The target was the DUF1266 domain-containing protein from Selenomonas ruminantium.

Target sequence: MKIKRFFFDCIVLLGYRIFEGEAMKKIAPREVLPDDEMSWQDVEPNFRNWICAACAINRETGGADIKEFGGDPKGALLKRQTTQYMFASDWEIFSRQDLIMTIQDMMESVTPEYPKVAKVWQYLRIIQNAGFGYVAEYLTLKEALNCALAAGQKLQEVVGSWEELAGQYLEACATYMGKDETLTQRKEAYQRLLASEENPYELVPFDLQLKKCW

Starting minibinder: MLELILNEIQSLIDKSEDPYVKEVLKDFRPDFEIMYKEYMEAHPDVPPEELREAAMKHIEALRILFAVVVKLKGNYDPKVFRVLIGYFHDLLL

Here is the predicted structure of the unmutated complex.
Amino acid sequence: MKIKRFFFDCIVLLGYRIFEGEAMKKIAPREVLPDDEMSWQDVEPNFRNWICAACAINRETGGADIKEFGGDPKGALLKRQTTQYMFASDWEIFSRQDLIMTIQDMMESVTPEYPKVAKVWQYLRIIQNAGFGYVAEYLTLKEALNCALAAGQKLQEVVGSWEELAGQYLEACATYMGKDETLTQRKEAYQRLLASEENPYELVPFDLQLKKCW
Amino acid sequence: MLELILNEIQSLIDKSEDPYVKEVLKDFRPDFEIMYKEYMEAHPDVPPEELREAAMKHIEALRILFAVVVKLKGNYDPKVFRVLIGYFHDLLL
């Protein structure tokens, strides 16, 4: 974690305590999960690269590490807490069980009649939240990977390329987020990713056959 | 840089007229000290100039947060906080 990110996380934590103090009190006591016998780095590289590419705009926008599942290494200082605060604040998720139920509800909410932008919005956010759930210690690695795999396979039925995915995600952000000013930040993040020496969209094809390998 | 930041937090505690904000800051001050020390132990290679620059921006962020909180006069609308997060992203990152 870089020093700039550390200070950003500290000020955001203080802000949550002032502005969202009642919600933060609802966060359940820490649940100790079974140890994973593998780490994120043990996951097959093409699958890792695909998940990272799918989440890249979200992670880049937040100043997180686009190569990490959930944007930060598990156990990184403050990230369990700040991710739980984000879940409480933005999602009214206060526990592991709340996250599991929310992911199930999101997956079940998508019908064949949903417009493409709405399907992308739900499936991509399941992948994003699976990674956050891992960092928050609400999900084991294997549980989070199972969620990401299921939603990723559905996403491949909806769009056909990284460019189409990004376009639909940005359109969804414009449609479903409360303020258009944050859309500029996401569009700029996408352009930075495209221009990057480590462009995530060049590491694996969008049509990679996603298979359980854990 | 730790002492400078802790002194700033203490100054904001002393200036706080809202007991709720004062207590949140009082709880935050020792938490920040622990977090800072744990970070520095884990990252002994941070260049001193980068640390100083980032720490000074953090002090600016603390002052901005407090100024906004004072103007809200107890009405701590989460929508205001969402705007502040974006501003802090640009300031600090």

All structures and binding effects described here were predicted by computation, and none was measured.

Y20→R/I85→K/L93→N, placed in the starting binder, seemed favorable to predicted binding and became the baseline. Where I85 had only grazed target F8, K85 lay against target V12 and hydrogen-bonded to Y16. R20 kept just a backbone hydrogen bond to target I18, and N93 lost leucine's contacts with target K4, R5 and F8. K85 was a plausible source of the gain, but was not tested alone.

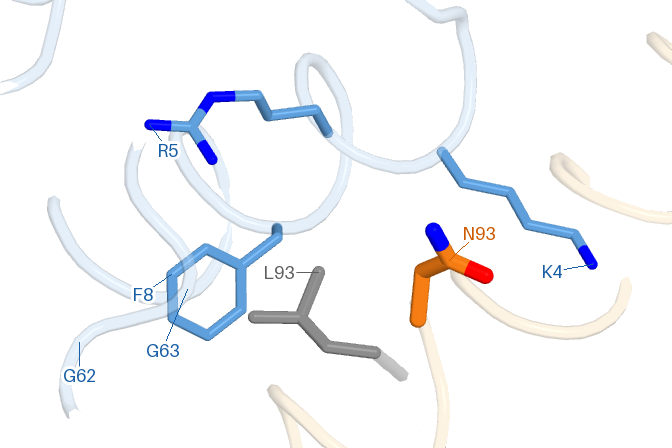
L93→N beside target K4, R5, F8, G62 and G63, with the old side chain gray, the new one orange and target residues blue. Dashes in these pictures mark polar contacts in a single prediction; a bond that most other predictions lack is treated as absent in the text.

Carrying F28→A/L84→V/F88→Y, the binder was predicted to bind far worse than the baseline. F28 had covered target C10 and L14, L84 target F19, and F88 target F8 and I11. The design could not be placed reliably, so disrupted hydrophobic packing was only an inference.

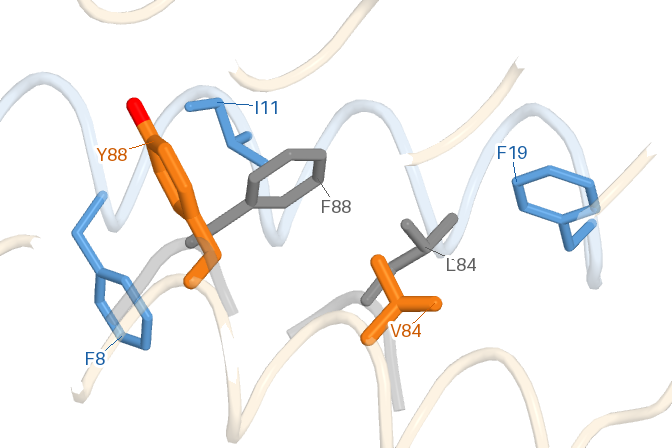
F88→Y and L84→V with target F8, I11 and F19.

Given E53→D/F81→L/L84→A, the design was expected to fall short of the baseline. D53 preserved the salt bridge to target K4, but L81 no longer reached target V12 and A84 lost target F19. The two smaller hydrophobic side chains probably left the target helix less well covered.

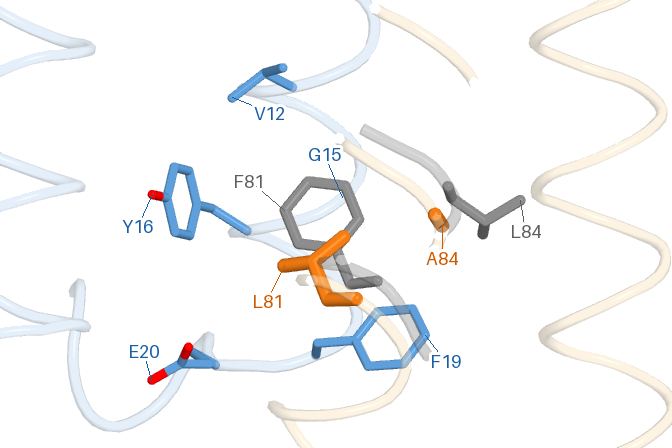
F81→L and L84→A near target V12, G15, Y16 and F19.

The outcome of V21→I/H43→V/K57→S was no real change in predicted binding. I21 met target I18 more fully, although binder V24 lost that contact. V43, like histidine, only brushed target M1, and S57 removed a positive charge near target K4 without evident benefit.

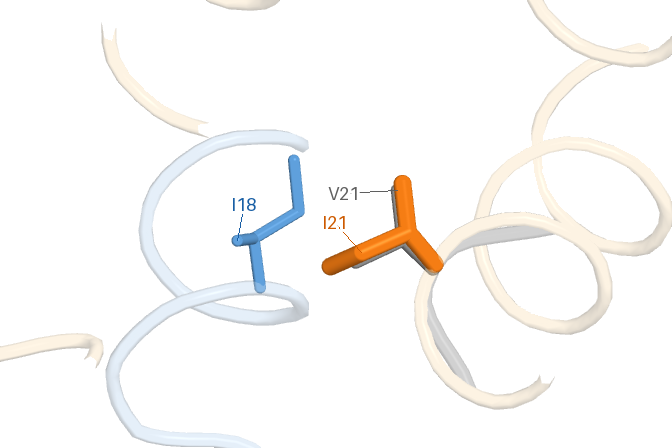
V21→I next to target I18.

In the baseline, F81→S appeared unfavorable to modelled binding. Phenylalanine had spanned target V12, G15, Y16 and F19, whereas serine reached only F19. Glycine leaves a hollow on a helix surface, and this single edit suggested that a large ring was useful for filling it.

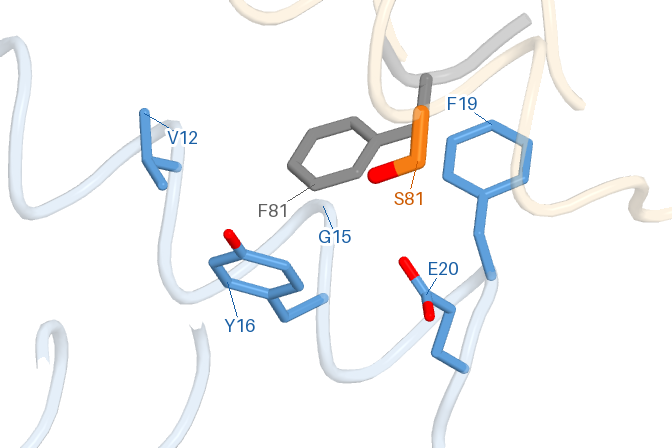
F81→S facing target V12, G15, Y16 and F19.

With H58→F, the binder was predicted to bind better, and this design became the baseline. F58 kept histidine's contacts with target F7 and I11 and added C10. A nonpolar ring probably suited this hydrophobic patch better than histidine, whose nitrogens need hydrogen-bond partners when buried.

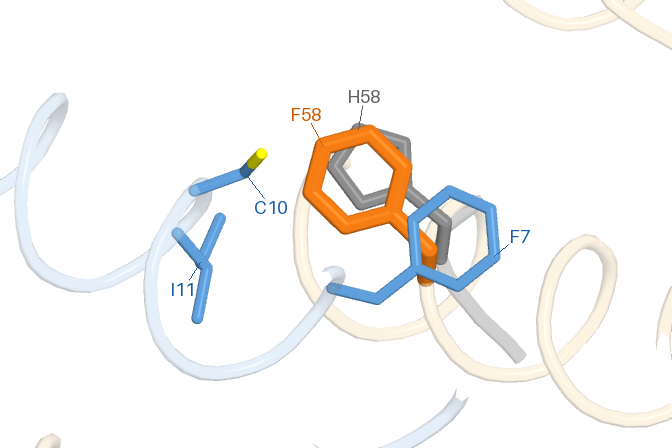
H58→F with target F7, C10 and I11.

Given F32→S/Y39→L/F81→W, the design was expected to surpass the baseline, and so replaced it. W81 laid a larger ring over target V12, G15, Y16 and F19. S32 gave up target F6, F7 and C10, while L39 lost tyrosine's backbone hydrogen bonds to target M1 and I3 but touched I3, F6, F7 and L77. A benefit from tryptophan would fit the earlier losses with smaller residues, though the edits were never separated.

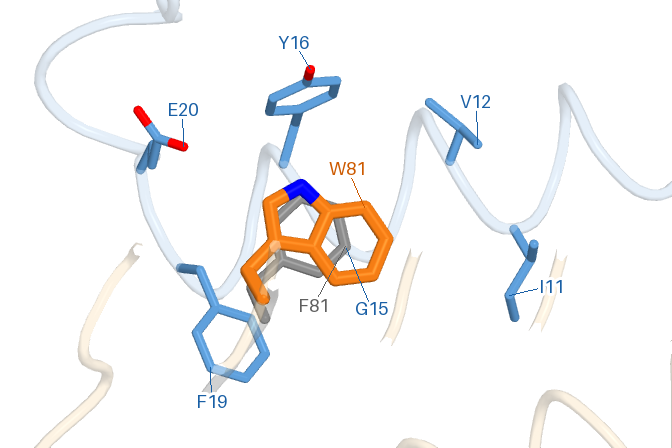
F81→W among target I11, V12, G15, Y16, F19 and E20.

The computed outcome of I5→Y/V24→Y/A54→Q was a loss of binding. Y5 largely withdrew from target F7, and Y24 kept target I18 but lost R17. Q54 added target K4 to alanine's contacts with I3 and F7. All three side chains grew, which may have crowded a close fit.

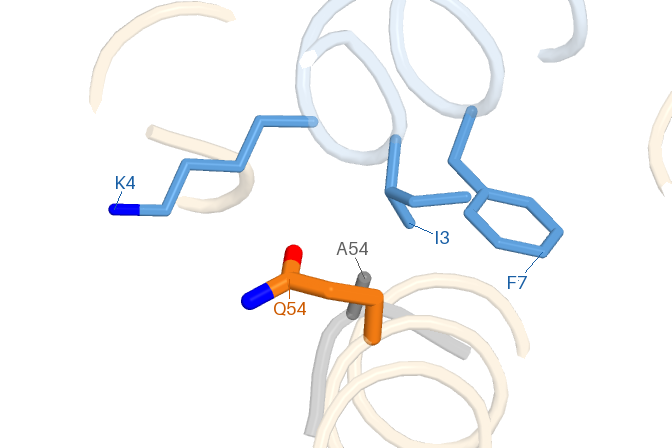
A54→Q beside target I3, K4 and F7.

H43→N, introduced into the baseline, seemed to weaken predicted binding. This loop residue kept target M1 and added I3, while contacts elsewhere shifted both ways, with binder L25 leaving target L14 and binder W81 reaching target I11. The contacts offered no clear explanation.

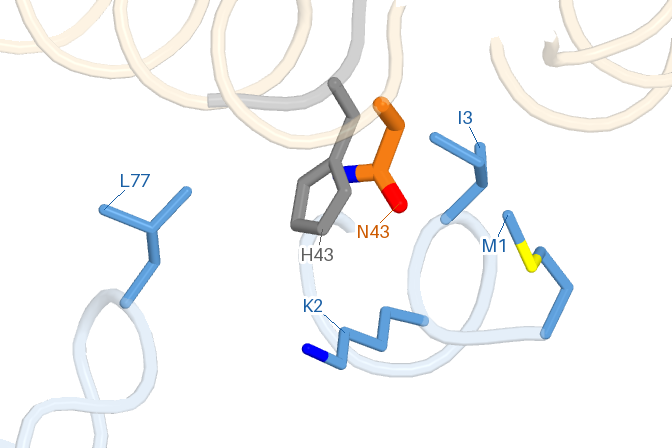
H43→N near target M1, K2, I3 and L77.

Carrying F28→N/E38→G/F58→Y, the binder was modelled to bind like the baseline. N28 still touched target L14, and G38 stayed at the fringe of target L77. Y58 retained target F7, C10 and I11, suggesting that the site could accommodate a hydroxyl on the ring.

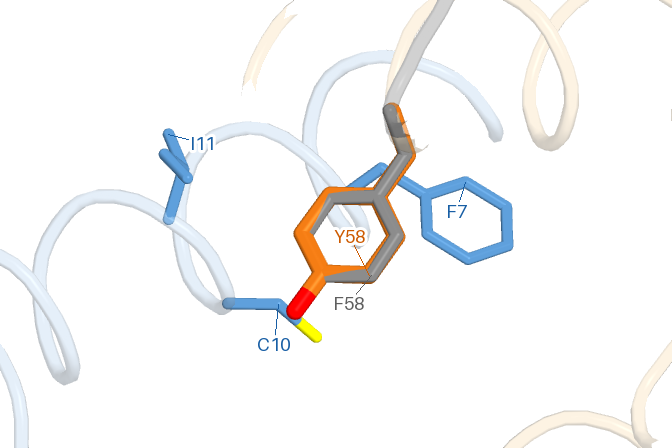
F58→Y with target F7, C10 and I11.

Given V24→I, the design was expected to equal the baseline. Both side chains rested on target R17 and I18, so the extra carbon found no new partner.

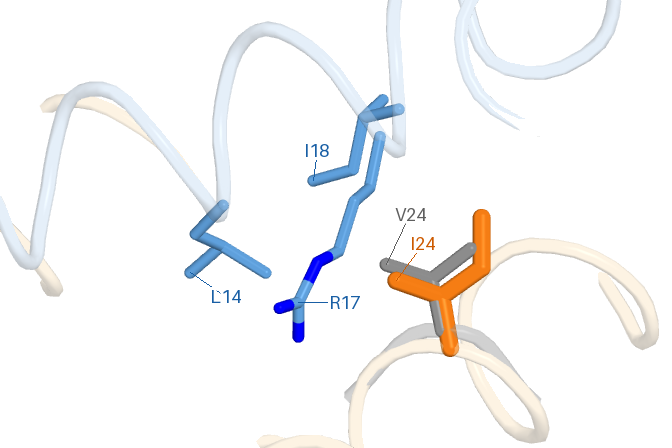
V24→I alongside target L14, R17 and I18.

L92→I brought no real change in computed binding. Isoleucine kept leucine's contacts with target F8 and I11 and also reached K4 and F7, but the wider reach apparently added little.

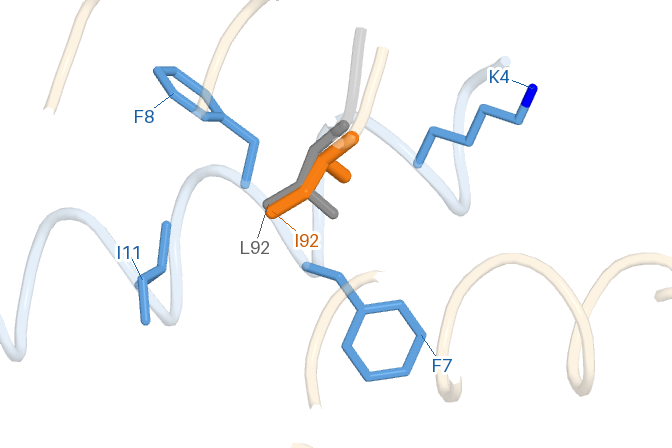
L92→I near target K4, F7, F8 and I11.

D31→W/A61→Y/H89→W seemed inconsequential for predicted binding. W31 exchanged a salt bridge with target R17 for contacts with C10, L13 and L78. Y61 touched target F8 as well as I11, and W89 extended from target F8 to R5, G62 and G63. Losses, including binder L84's contact with target F19, may have offset the added aromatic surface.

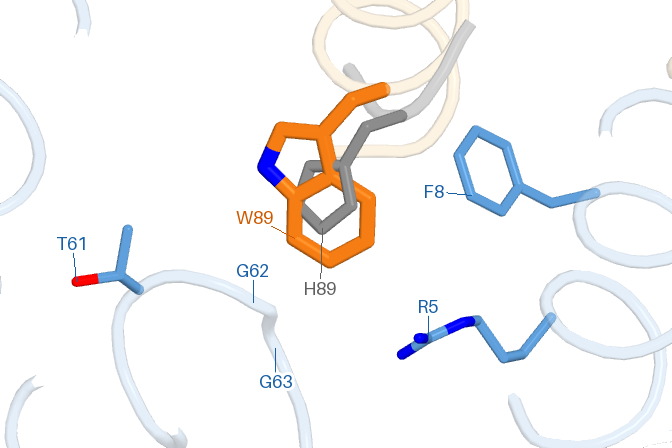
H89→W with target R5, F8, T61, G62 and G63.

With E50→S/F58→K/F88→T, the binder was predicted to bind far worse than the baseline, and no reliable arrangement of the complex emerged. E50 had been peripheral, but F58 had covered target F7, C10 and I11, and F88 target F8 and I11. Replacing those rings with a charge and a small polar group probably undermined the hydrophobic center of the interface.

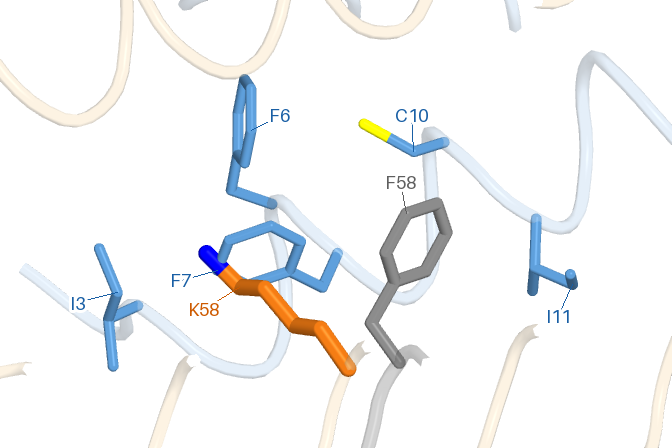
F58→K, laid onto the baseline's pose, beside target I3, F6, F7, C10 and I11.

Given L92→M, the design was expected to match the baseline. Methionine kept target F8 and I11 and added F7, again suggesting that hydrophobic chains of similar size were interchangeable here.

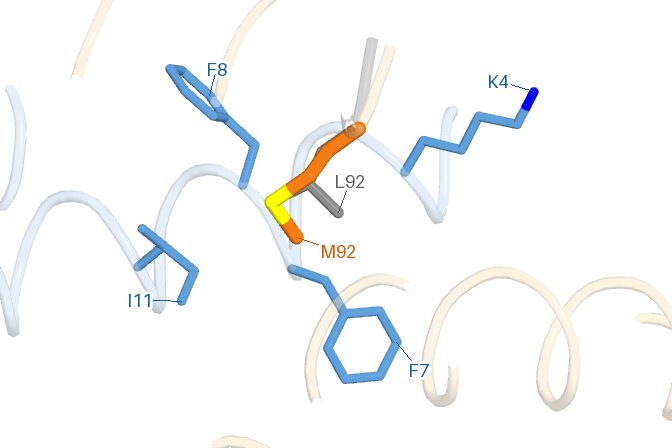
L92→M near target K4, F7, F8 and I11.

The outcome of M35→I/F58→I/L62→I was a large loss of predicted binding. I35 and I58 both lost target C10, and I62 only skimmed target I11, where leucine had sat closely. Isoleucine branches next to the backbone and may have lacked the necessary reach, although no one edit could be blamed.

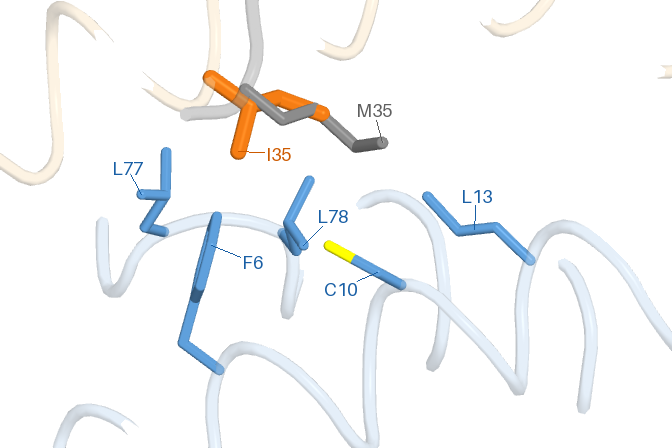
M35→I among target F6, C10, L13, L77 and L78.

In the baseline, E38→A appeared to make no difference to modelled binding. Neither glutamate nor alanine made more than glancing contact with target L77.

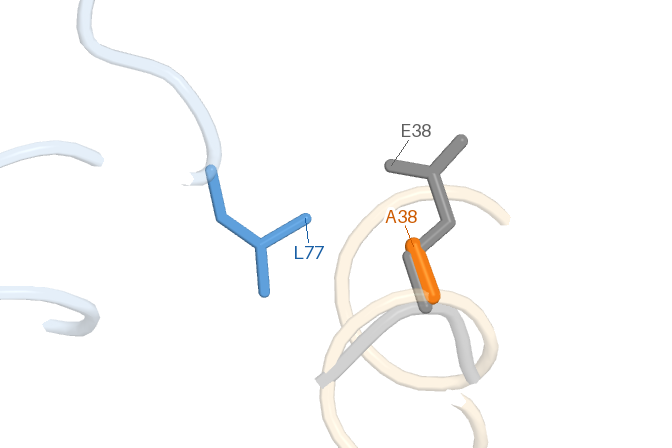
E38→A next to target L77.

Carrying I5→Q/D31→E/L62→A, the binder was predicted to bind far worse than the baseline. E31 maintained the salt bridge to target R17, but Q5 lost target F7 and A62 scarcely reached target I11. The missing hydrophobic contacts were the likelier cause.

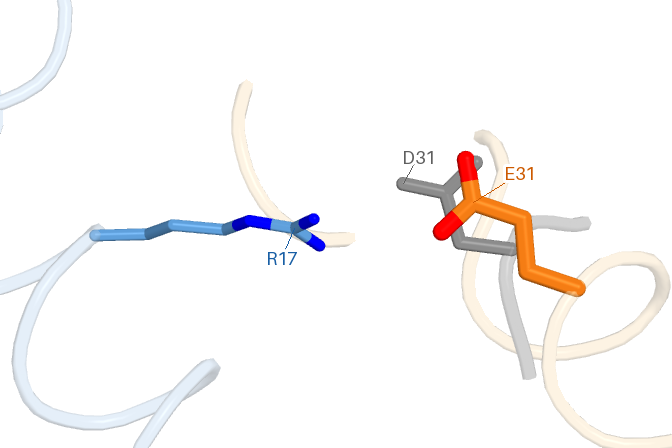
D31→E facing target R17.

The best design overall carried Y20→R/F32→S/Y39→L/H58→F/F81→W/I85→K/L93→N and was predicted to bind far better than the starting binder.

Final sequence: MLELILNEIQSLIDKSEDPRVKEVLKDFRPDSEIMYKELMEAHPDVPPEELREAAMKFIEALRILFAVVVKLKGNYDPKVWRVLKGYFHDLLN

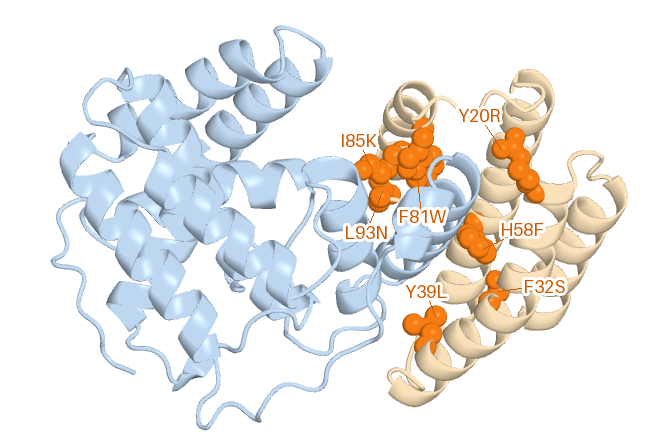
The whole final complex, with the target pale blue, the binder pale orange and side chains that differ from the start as orange spheres.

The predictions favored close hydrophobic coverage of the target helix from I3 to F19. Single edits gave the clearest evidence at two binder positions. Position 58, against target F7, C10 and I11, preferred phenylalanine to histidine, and position 81, over target V12, G15, Y16 and F19, preferred phenylalanine to serine. In combined edits, Y58 was tolerated and W81 accompanied a gain. Combined edits also supported, less directly, binder F88 on target F8 and I11, binder L62 on target I11, binder I5 on target F7, and binder K85 hydrogen-bonded to target Y16.

Binder position 38 accepted small residues, position 24 valine or isoleucine, and position 92 leucine, isoleucine or methionine. The predictions argued against asparagine at 43 and against designs that shrank position 81, removed the ring at 58, or replaced I5, L62 or F88. Reaching more target residues did not by itself improve predicted binding.